A phenylalanine lies at the heart of the binding site on the RelA/SpoT domain protein from Halanaerobium, on a largely helical, hydrophobic surface bordered by charged side chains. A 94-residue minibinder covers this surface with its first and third helices. All structures and binding outcomes described here are computed, not measured.

Target sequence: MANQKIVKEAVKLYKKQRQDYIELREKVEMILKEALNENNLTFHSIESRVKSVESFKSKAKRNKYTNPVKQITDLTGIRIITLFEKEIHQISDVLKELFKIDYARSEDKADLLDADKMGYKSIHYIAELSDEKIAKTELENFKGLKFEIQIRSILQHAWAEIEHDRNYKFKGELPKRLQRRFYALAGMLEIADKEFNSLSEAVERYRQKNS

Starting binder: LRRFDDDSDDIEEILDRLLELASKFAKFFPSNVSTTTFSSDDDDGDDADDAYDRIRARILNPDRSDFREFFAALAKFLLYLAKRAFHRIFFGGE

Predicted starting complex, target first:
């Protein structure tokens, strides 16, 4: 009863504010691409989205938020896909200087992913535009608006999508035979991801020696 | 007198392991779809092996200007094989 009223009012507010999150997405993506280019960092792709009103309503219902629009931190979401694991850390270091990171909320997301049985981890940051950036670019409308940034290798992302499709299509536990095959596939992707990183390092050494 | 370049040998060893891994992905389901987009519908036999050989040749002969294109192509190939294996596990079965 009180939860339904809170959700209804939050949906009405989000509909009014959603345009700010659309503009936030565009601004953050531009700032990010510019910073990565200035630091000579490469990436495979950058994906971004703004949570739909339907997805917002569903999330607000599932959790007991007192102020869903302020408490849901992924209304604007950005995902950076790399080829190699080492690129994840290079980009992460730039993001830490570029944006105001909410480490407490970011660490909570990392801990949840650590509870999973496979060794795949992505970097998740909950962030805001810095006060300095807001002042310099007249972005006062975005002050205090949070967004989520994920950094994944392309193979980590492939696994995340495969796992999401499994959970969506199969509610209960898989038969043990299919579970073993599923985890064998995950293991092969993890090995490939590590070999990609090793290959990148070997190629760099070869190029430095022969340049 | 012949010399091995240790860094070149490391690259080849890593590539061989990656190509072996790609072969293991292919074993989860038979290749009933050509990985070449230009083959006719009656292209039979070793289509997955042909794609594998082309990727191997590309990787083993990189130049500086397109290393990332090589890695992206291999990643796309591994993703294709992994998605096919996923589909077989959950929808095809044996």
């Amino acid at each position: 009863m009180a939860n339904q009223k809170i959700v209804k009012e939050a949906v009405k507010l989000y509909k009014k504010q959603r345009q700010d999150y659309i503009e936030l997405r565009e601004k953050v993506e531009m700032i990010l691409k510019e910073a990565l280019n200035e630091n000579n960092l490469t990436f495979h792709s950058i994906e971004s989205r703004v949570k739909s009103v339907e997805s917002f309503k569903s999330k607000a219902k599932r959790n007991k938020y007192t102020n869903p629009v302020k408490q849901i931190t992924d209304l604007t979401g950005i995902r950076i896909i790399t080829l190699f694991e080492k690129e994840i850390h290079q980009i992460s270091d730039v993001l830490k200087e570029l944006f105001k990171i909410d480490y407490a909320r970011s660490e909570d997301k990392a801990d949840l992913l650590d509870a999973d049985k496979m060794g795949y981890k992505s970097i998740h940051y909950i962030a805001e535009l810095s006060d300095e950036k807001i002042a310099k670019t007249e972005l006062e409308n975005f002050k205090g608006l949070k967004f989520e940034i994920q950094i994944r290798s392309i193979l980590q992302h492939a696994w995340a999508e495969i796992e999401h499709d499994r959970n969506y299509k199969f509610k209960g536990e898989l038969p043990k035979r299919l579970q073993r095959r599923f985890y064998a596939l995950a293991g092969m992707l993890e090995i490939a991801d590590k070999e990609f990183n090793s290959l990148s390092e070997a190629v760099e050494r070869y190029r430095q020696k022969n340049s | 007198l012949r010399r091995f370049d240790d860094d070149s040998d490391d690259i080849e060893e890593i590539l061989d392991r990656l190509l072996e891994l790609a072969s293991k992905f292919a074993k989860f389901f038979p290749s009933n779809v050509s990985t070449t987009t230009f083959s006719s519908d009656d292209d039979d036999g070793d289509d997955a092996d042909d794609a594998y050989d082309r990727i191997r040749a590309r990787i083993l002969n990189p130049d500086r200007s397109d290393f990332r294109e090589f890695f992206a192509a291999l990643a796309k190939f591994l993703l294709y094989l992994a998605k096919r294996a996923f589909h077989r596990i959950f929808f095809g079965g044996e």

That phenylalanine, target Phe196, meets binder Leu18, Leu74, Ala75 and Leu78. Each variant carries replacements in the binder and is compared with the reference, the best design up to that point, initially the starting binder.

## Variant 1

The variant with Arg68Leu, Ala82Ile and Phe90Asn is predicted to be the weaker binder. Its pose is uncertain, leaving only the old contacts as a guide. Binder Arg68 hydrogen-bonds to target Thr42 and forms a salt bridge with Glu87, neither of which leucine can do. Binder Phe90 nestles among target Arg166, Phe170, Leu174 and Phe182, probably a poor setting for a small polar asparagine, while isoleucine at 82 may crowd target Leu189.

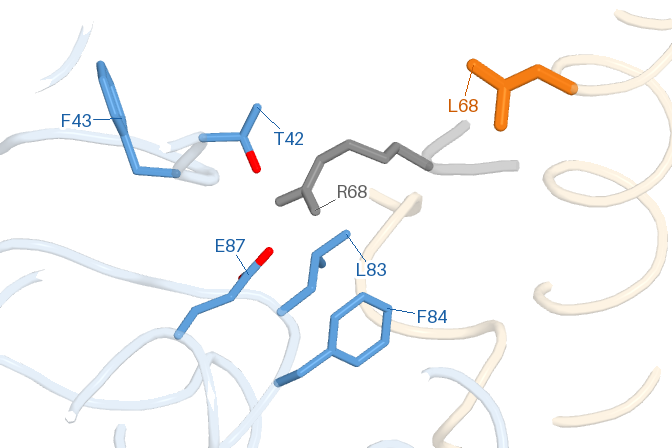
Arg68Leu on the reference pose, with the old side chain gray, the new one orange, and target residues including Thr42, Leu83 and Glu87 blue. The close-ups each come from a single predicted structure, whose polar contacts are dashed; some don't hold up in repeat predictions, and the text doesn't count them.

## Variant 2

With Ser8Val, Leu74Arg and Ile89Leu, the modelled complex seems more loosely bound. No reliable pose emerges, but the original residues touch target Tyr206, Phe196 and Arg181, respectively. Leu74Arg is the likeliest cause, since it brings a charge into the hydrophobic centre.

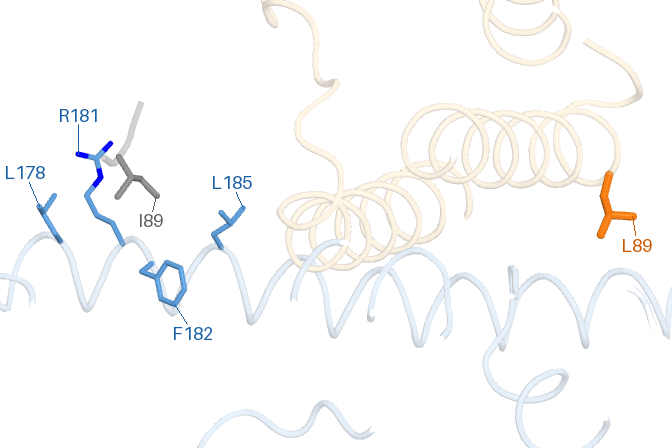
Ile89Leu on the reference pose, near target Leu178, Arg181, Phe182 and Leu185.

## Variant 3

Gly93His keeps predicted affinity at about the baseline, and the reference stands. This loop glycine has no lasting contact with the target, which may explain the tolerance, although the variant's own pose is uncertain.

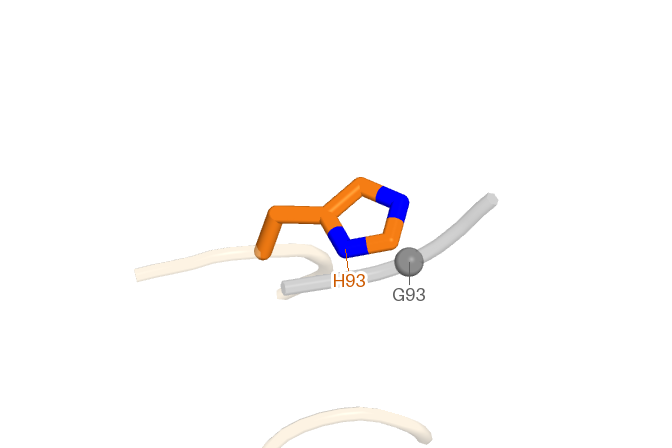
Gly93His on the reference pose, with no target residue close enough to draw.

## Variant 4

The computed verdict on Ser8Thr, Leu15Gly, Arg68Lys and Ala75Ser is reduced binding. The new contacts are unknown. Glycine removes a side chain that rests on target Leu199 and tends to destabilize helices, while serine brings a hydroxyl toward nonpolar target Ile154 and Phe196. Lysine keeps the charge at 68 but may not reproduce arginine's hydrogen bonding.

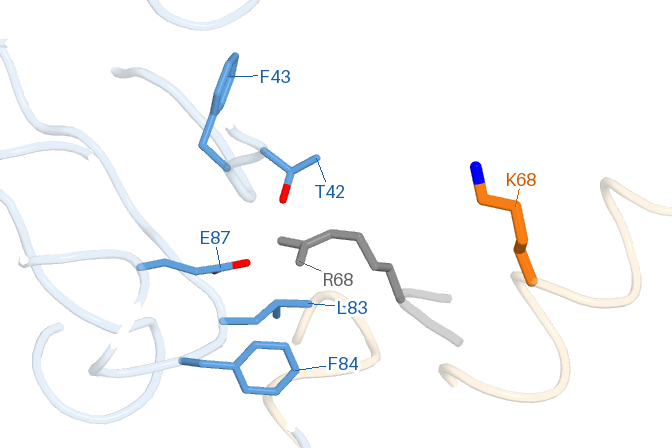
Arg68Lys on the reference pose, near target Thr42, Leu83 and Glu87.

## Variant 5

Asp10Val, Arg68Ala and Leu79Val are expected to weaken the complex. The binder cannot be placed reliably, but the first two replacements remove the charges that pair with target Arg205 and Glu87, a plausible cost. Valine at 79 may also fall short of target Ala158.

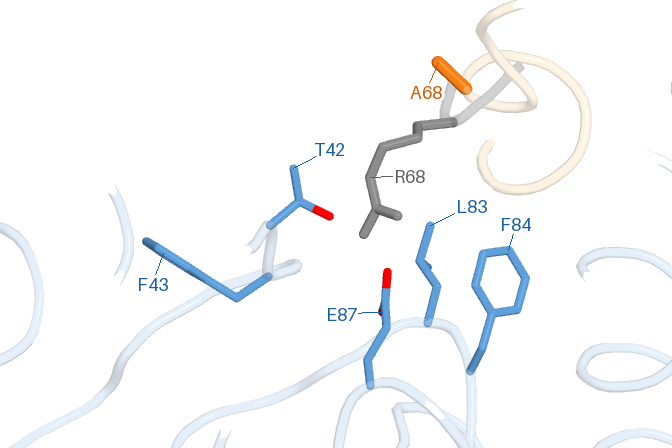
Arg68Ala on the reference pose, near target Thr42, Leu83 and Glu87.

## Variant 6

The complex bearing Phe4Ala, Phe67Leu, Phe71Val and Phe86Tyr is predicted to be tighter, and this variant becomes the reference. Binder Tyr86 keeps the ring's contacts with target Ile162, Asp165 and Arg166, reaches Phe182, and adds hydrogen bonds to Asp165 and the Arg166 backbone. A ring with a hydroxyl appears to suit this partly polar patch.

Where binder Phe67 touches target Val203 and Arg207, leucine lies against target Phe84, Leu199, Ser200 and Val203. Binder Val71 keeps target Phe84 and trades Leu199 for Phe196, while binder Ala4 only grazes the surface. Elsewhere, binder Phe70 replaces Ile11 against target Leu199, and binder Leu78 leaves target Phe196. No single replacement can claim the gain.

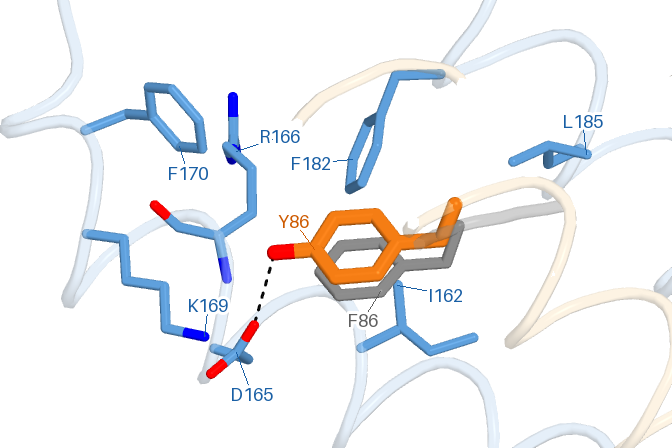
Phe86Tyr among target Ile162, Asp165, Arg166 and Phe182.

## Variant 7

The Ile59Ala variant is computed to bind more weakly than the reference. The backbone hydrogen bond to target Arg207 survives, but alanine no longer reaches target Val203. That loss apparently outweighs a new contact between binder Val71 and target Leu83.

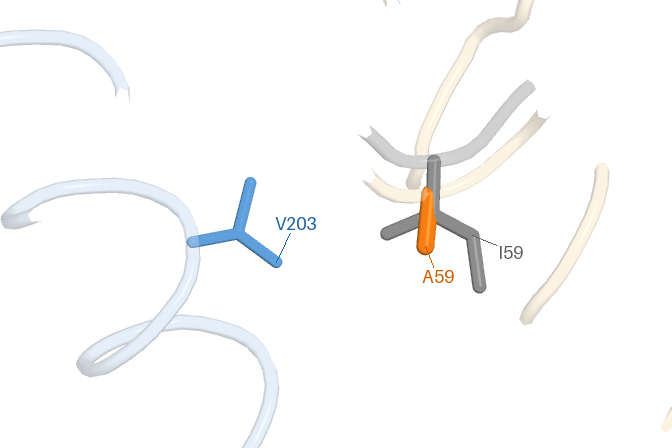
Ile59Ala beside target Val203.

## Variant 8

With Asp7Phe, Phe28Met and Phe70Leu, the modelled complex seems far more loosely bound. Its geometry is uncertain, but phenylalanine cannot keep the salt bridges from binder Asp7 to target Arg205 and Lys209. The other replacements remove rings that rest on target Leu185 and Leu199, so several losses may add up.

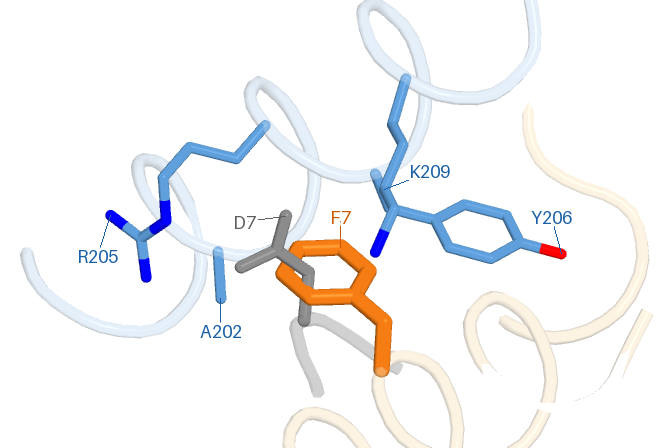
Asp7Phe near target Ala202, Arg205, Tyr206 and Lys209.

## Variant 9

Relative to the reference, Arg2Tyr, Ile59Asp and Lys83Ile sharply lower predicted affinity. Without a dependable pose, the likely costs are a carboxylate beside target Val203 and the loss of the salt bridge from binder Lys83 to target Glu161. Any relief of repulsion between binder Arg2 and target Arg205 is evidently insufficient.

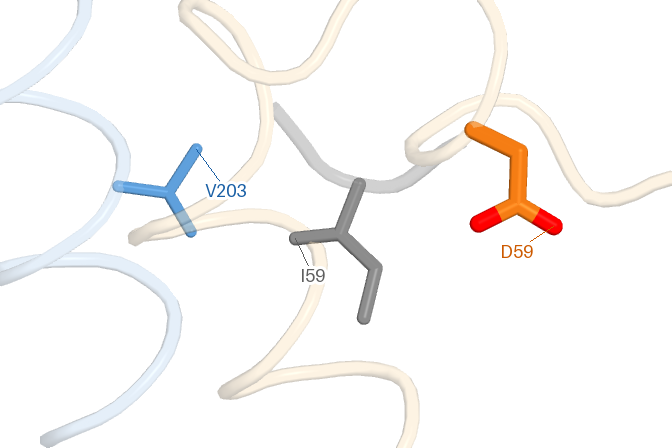
Ile59Asp on the reference pose, beside target Val203.

## Variant 10

The computed verdict on Pro62Gly is improved binding, and it is carried forward. Proline merely leans on target Arg207, whereas glycine hydrogen-bonds to it through the backbone. Binder Asp63 gains a similar bond as binder Asn61 loses one. Glycine's flexibility probably lets the loop turn its backbone toward the arginine.

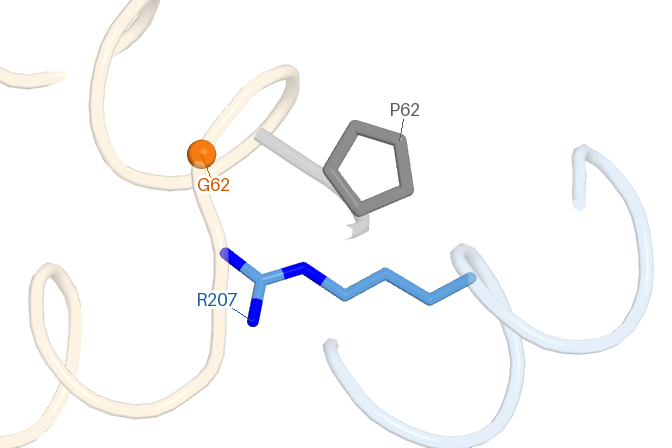
Pro62Gly beside target Arg207, with the old binder laid onto the new pose.

## Variant 11

Leu15Met, Phe25Tyr, Ile59Phe and Asp63Tyr are expected to weaken the complex. Binder Tyr25 gains a hydrogen bond to the backbone of target Leu185, but binder Met15 and Phe59 only brush target Leu199 and Val203, respectively. Binder positions 59, 62 and 63 lose their backbone bonds to target Arg207, and binder Leu60 leaves target Tyr206. The loop's disengagement may be the main cost.

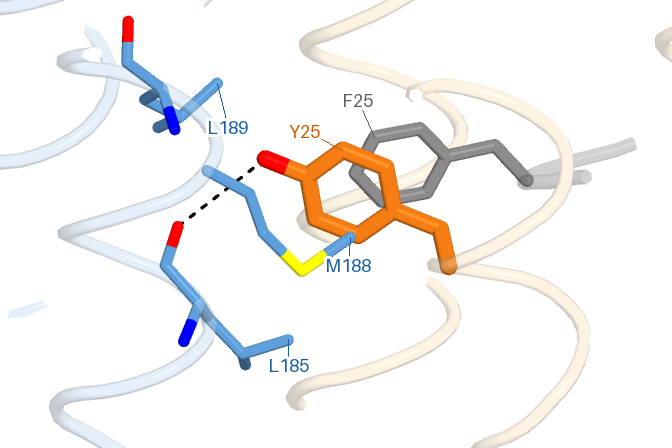
Phe25Tyr near target Leu185, Met188 and Leu189.

## Variant 12

The complex bearing Arg3Pro, Arg64Gln and Gly93His is predicted to be tighter, and all three enter the reference. The contacts do not explain why: positions 3 and 93 make no lasting contact before or after, and position 64 only skims the target. Removing a positive charge near target Arg207 might help.

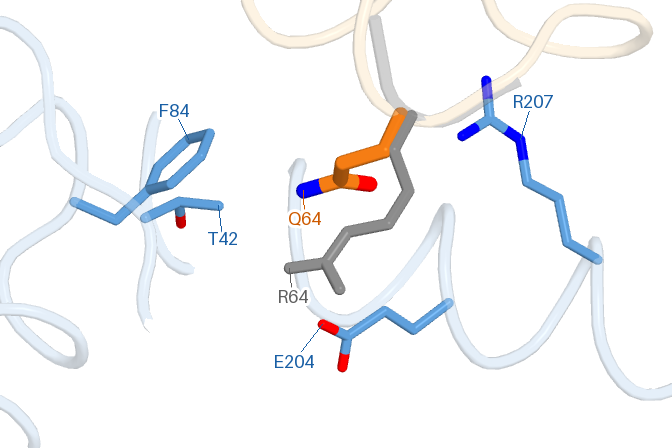
Arg64Gln near target Thr42, Phe84, Glu204 and Arg207.

## Variant 13

The variant with Arg17Asn, Leu18Val, Leu67Tyr and Leu74Ala is predicted to be by far the weaker binder. Its pose is unresolved. Shortening binder Leu18 and Leu74 probably leaves a gap around target Phe196, and asparagine cannot keep the salt bridge to target Glu195. Tyrosine at 67 may also be too bulky for the space between target Phe84 and Val203.

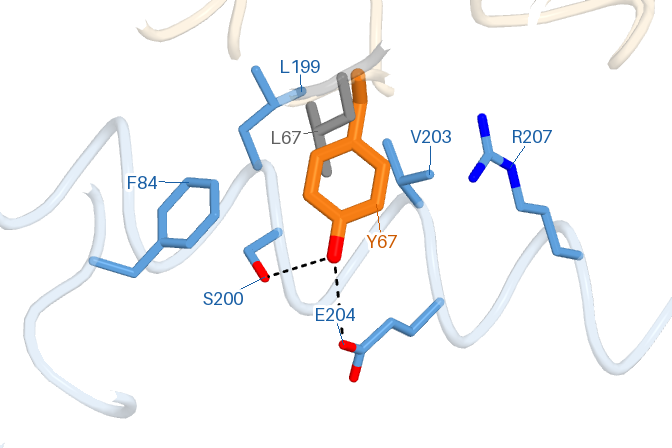
Leu67Tyr among target Phe84, Leu199, Ser200 and Val203.

## Variant 14

With Leu21Ile and Phe25Met, the modelled complex seems more tightly bound, and both are kept. Binder Ile21 retains target Met188, Ile191 and Ala192. Binder Met25 keeps target Met188 and Leu189 but gives up Leu185, and binder Phe90 loses target Leu178. No new contact accounts for the gain, though flexible methionine may fit this nonpolar surface more comfortably.

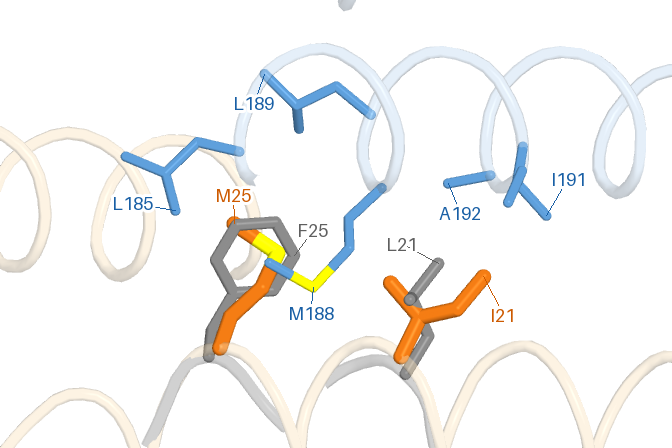
Leu21Ile and Phe25Met near target Leu185, Met188, Leu189, Ile191 and Ala192.

## Variant 15

Against the reference, Ile14Trp greatly lowers predicted affinity. Binder Ile14 fits against target Glu195, Ser198 and Leu199. The variant has no trustworthy pose, but the much larger indole probably cannot fit between the helices.

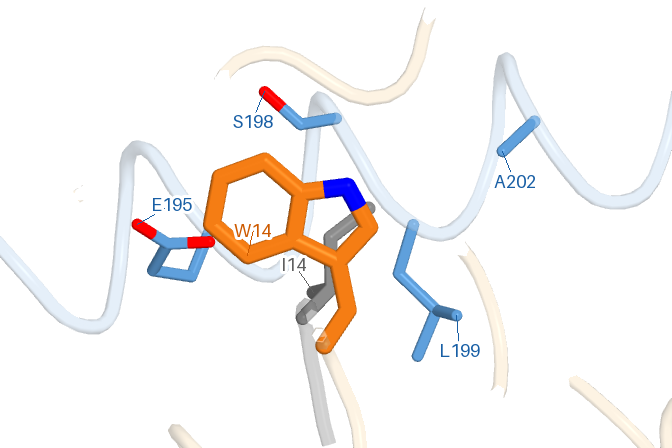
Ile14Trp near target Glu195, Ser198, Leu199 and Ala202.

## Variant 16

The computed verdict on Asp7Phe and Asp63Ser is reduced binding. Binder Ser63 preserves the backbone bond to target Arg207. Binder Phe7 lies against target Tyr206 and Lys209, but the salt bridges from binder Asp7 and Asp10 to target Arg205 both disappear. As in variant 8, a ring seems a poor substitute for charge pairing here.

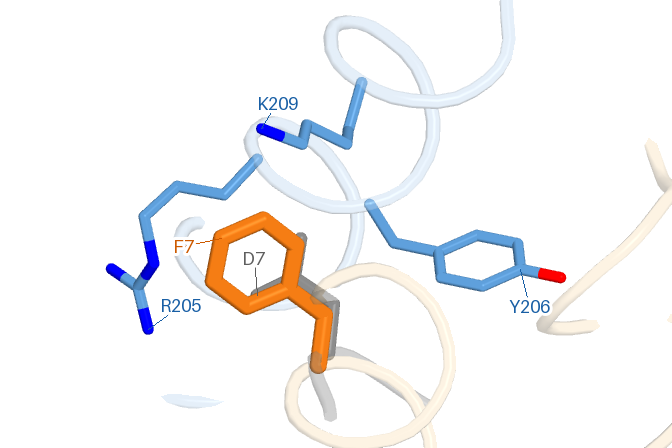
Asp7Phe near target Arg205, Tyr206 and Lys209.

## The final design

The best design is variant 14, predicted to bind far better than the starting binder, with a confidently modelled interface. It carries Arg3Pro, Phe4Ala, Leu21Ile, Phe25Met, Pro62Gly, Arg64Gln, Phe67Leu, Phe71Val, Phe86Tyr and Gly93His.

Final binder: LRPADDDSDDIEEILDRLLEIASKMAKFFPSNVSTTTFSSDDDDGDDADDAYDRIRARILNGDQSDLREFVAALAKFLLYLAKRAYHRIFFGHE

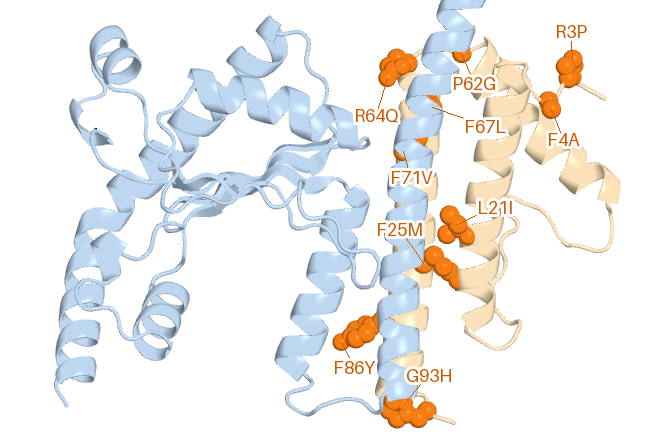
The final complex, with the target pale blue, the binder pale orange, and side chains that differ from the start as orange spheres.

## What the target wants

The predictions favor an aliphatic core of moderate size: binder Leu18, Val71, Leu74 and Ala75 around target Phe196, binder Ile14, Leu15 and Leu67 around target Leu199, and binder Ile21 and Met25 on target Met188. Aromatic residues suit one end, where binder Tyr86 hydrogen-bonds to target Asp165 and binder Phe90 meets target Phe170 and Phe182.

At the rim they favor complementary charges, with binder Asp7 and Asp10 facing target Arg205, and binder Arg17 and Arg68 facing target Glu195 and Glu87, respectively. Target Arg207 is well served by backbone hydrogen bonds from a binder loop containing Gly62.

Single replacements argue against great bulk at binder position 14 and against truncating Ile59. Less certainly, because the evidence comes from combined replacements, the predictions disfavor charges or cavities beside target Phe196, removal of the rim's salt bridges, and changes that pull the loop away from target Arg207.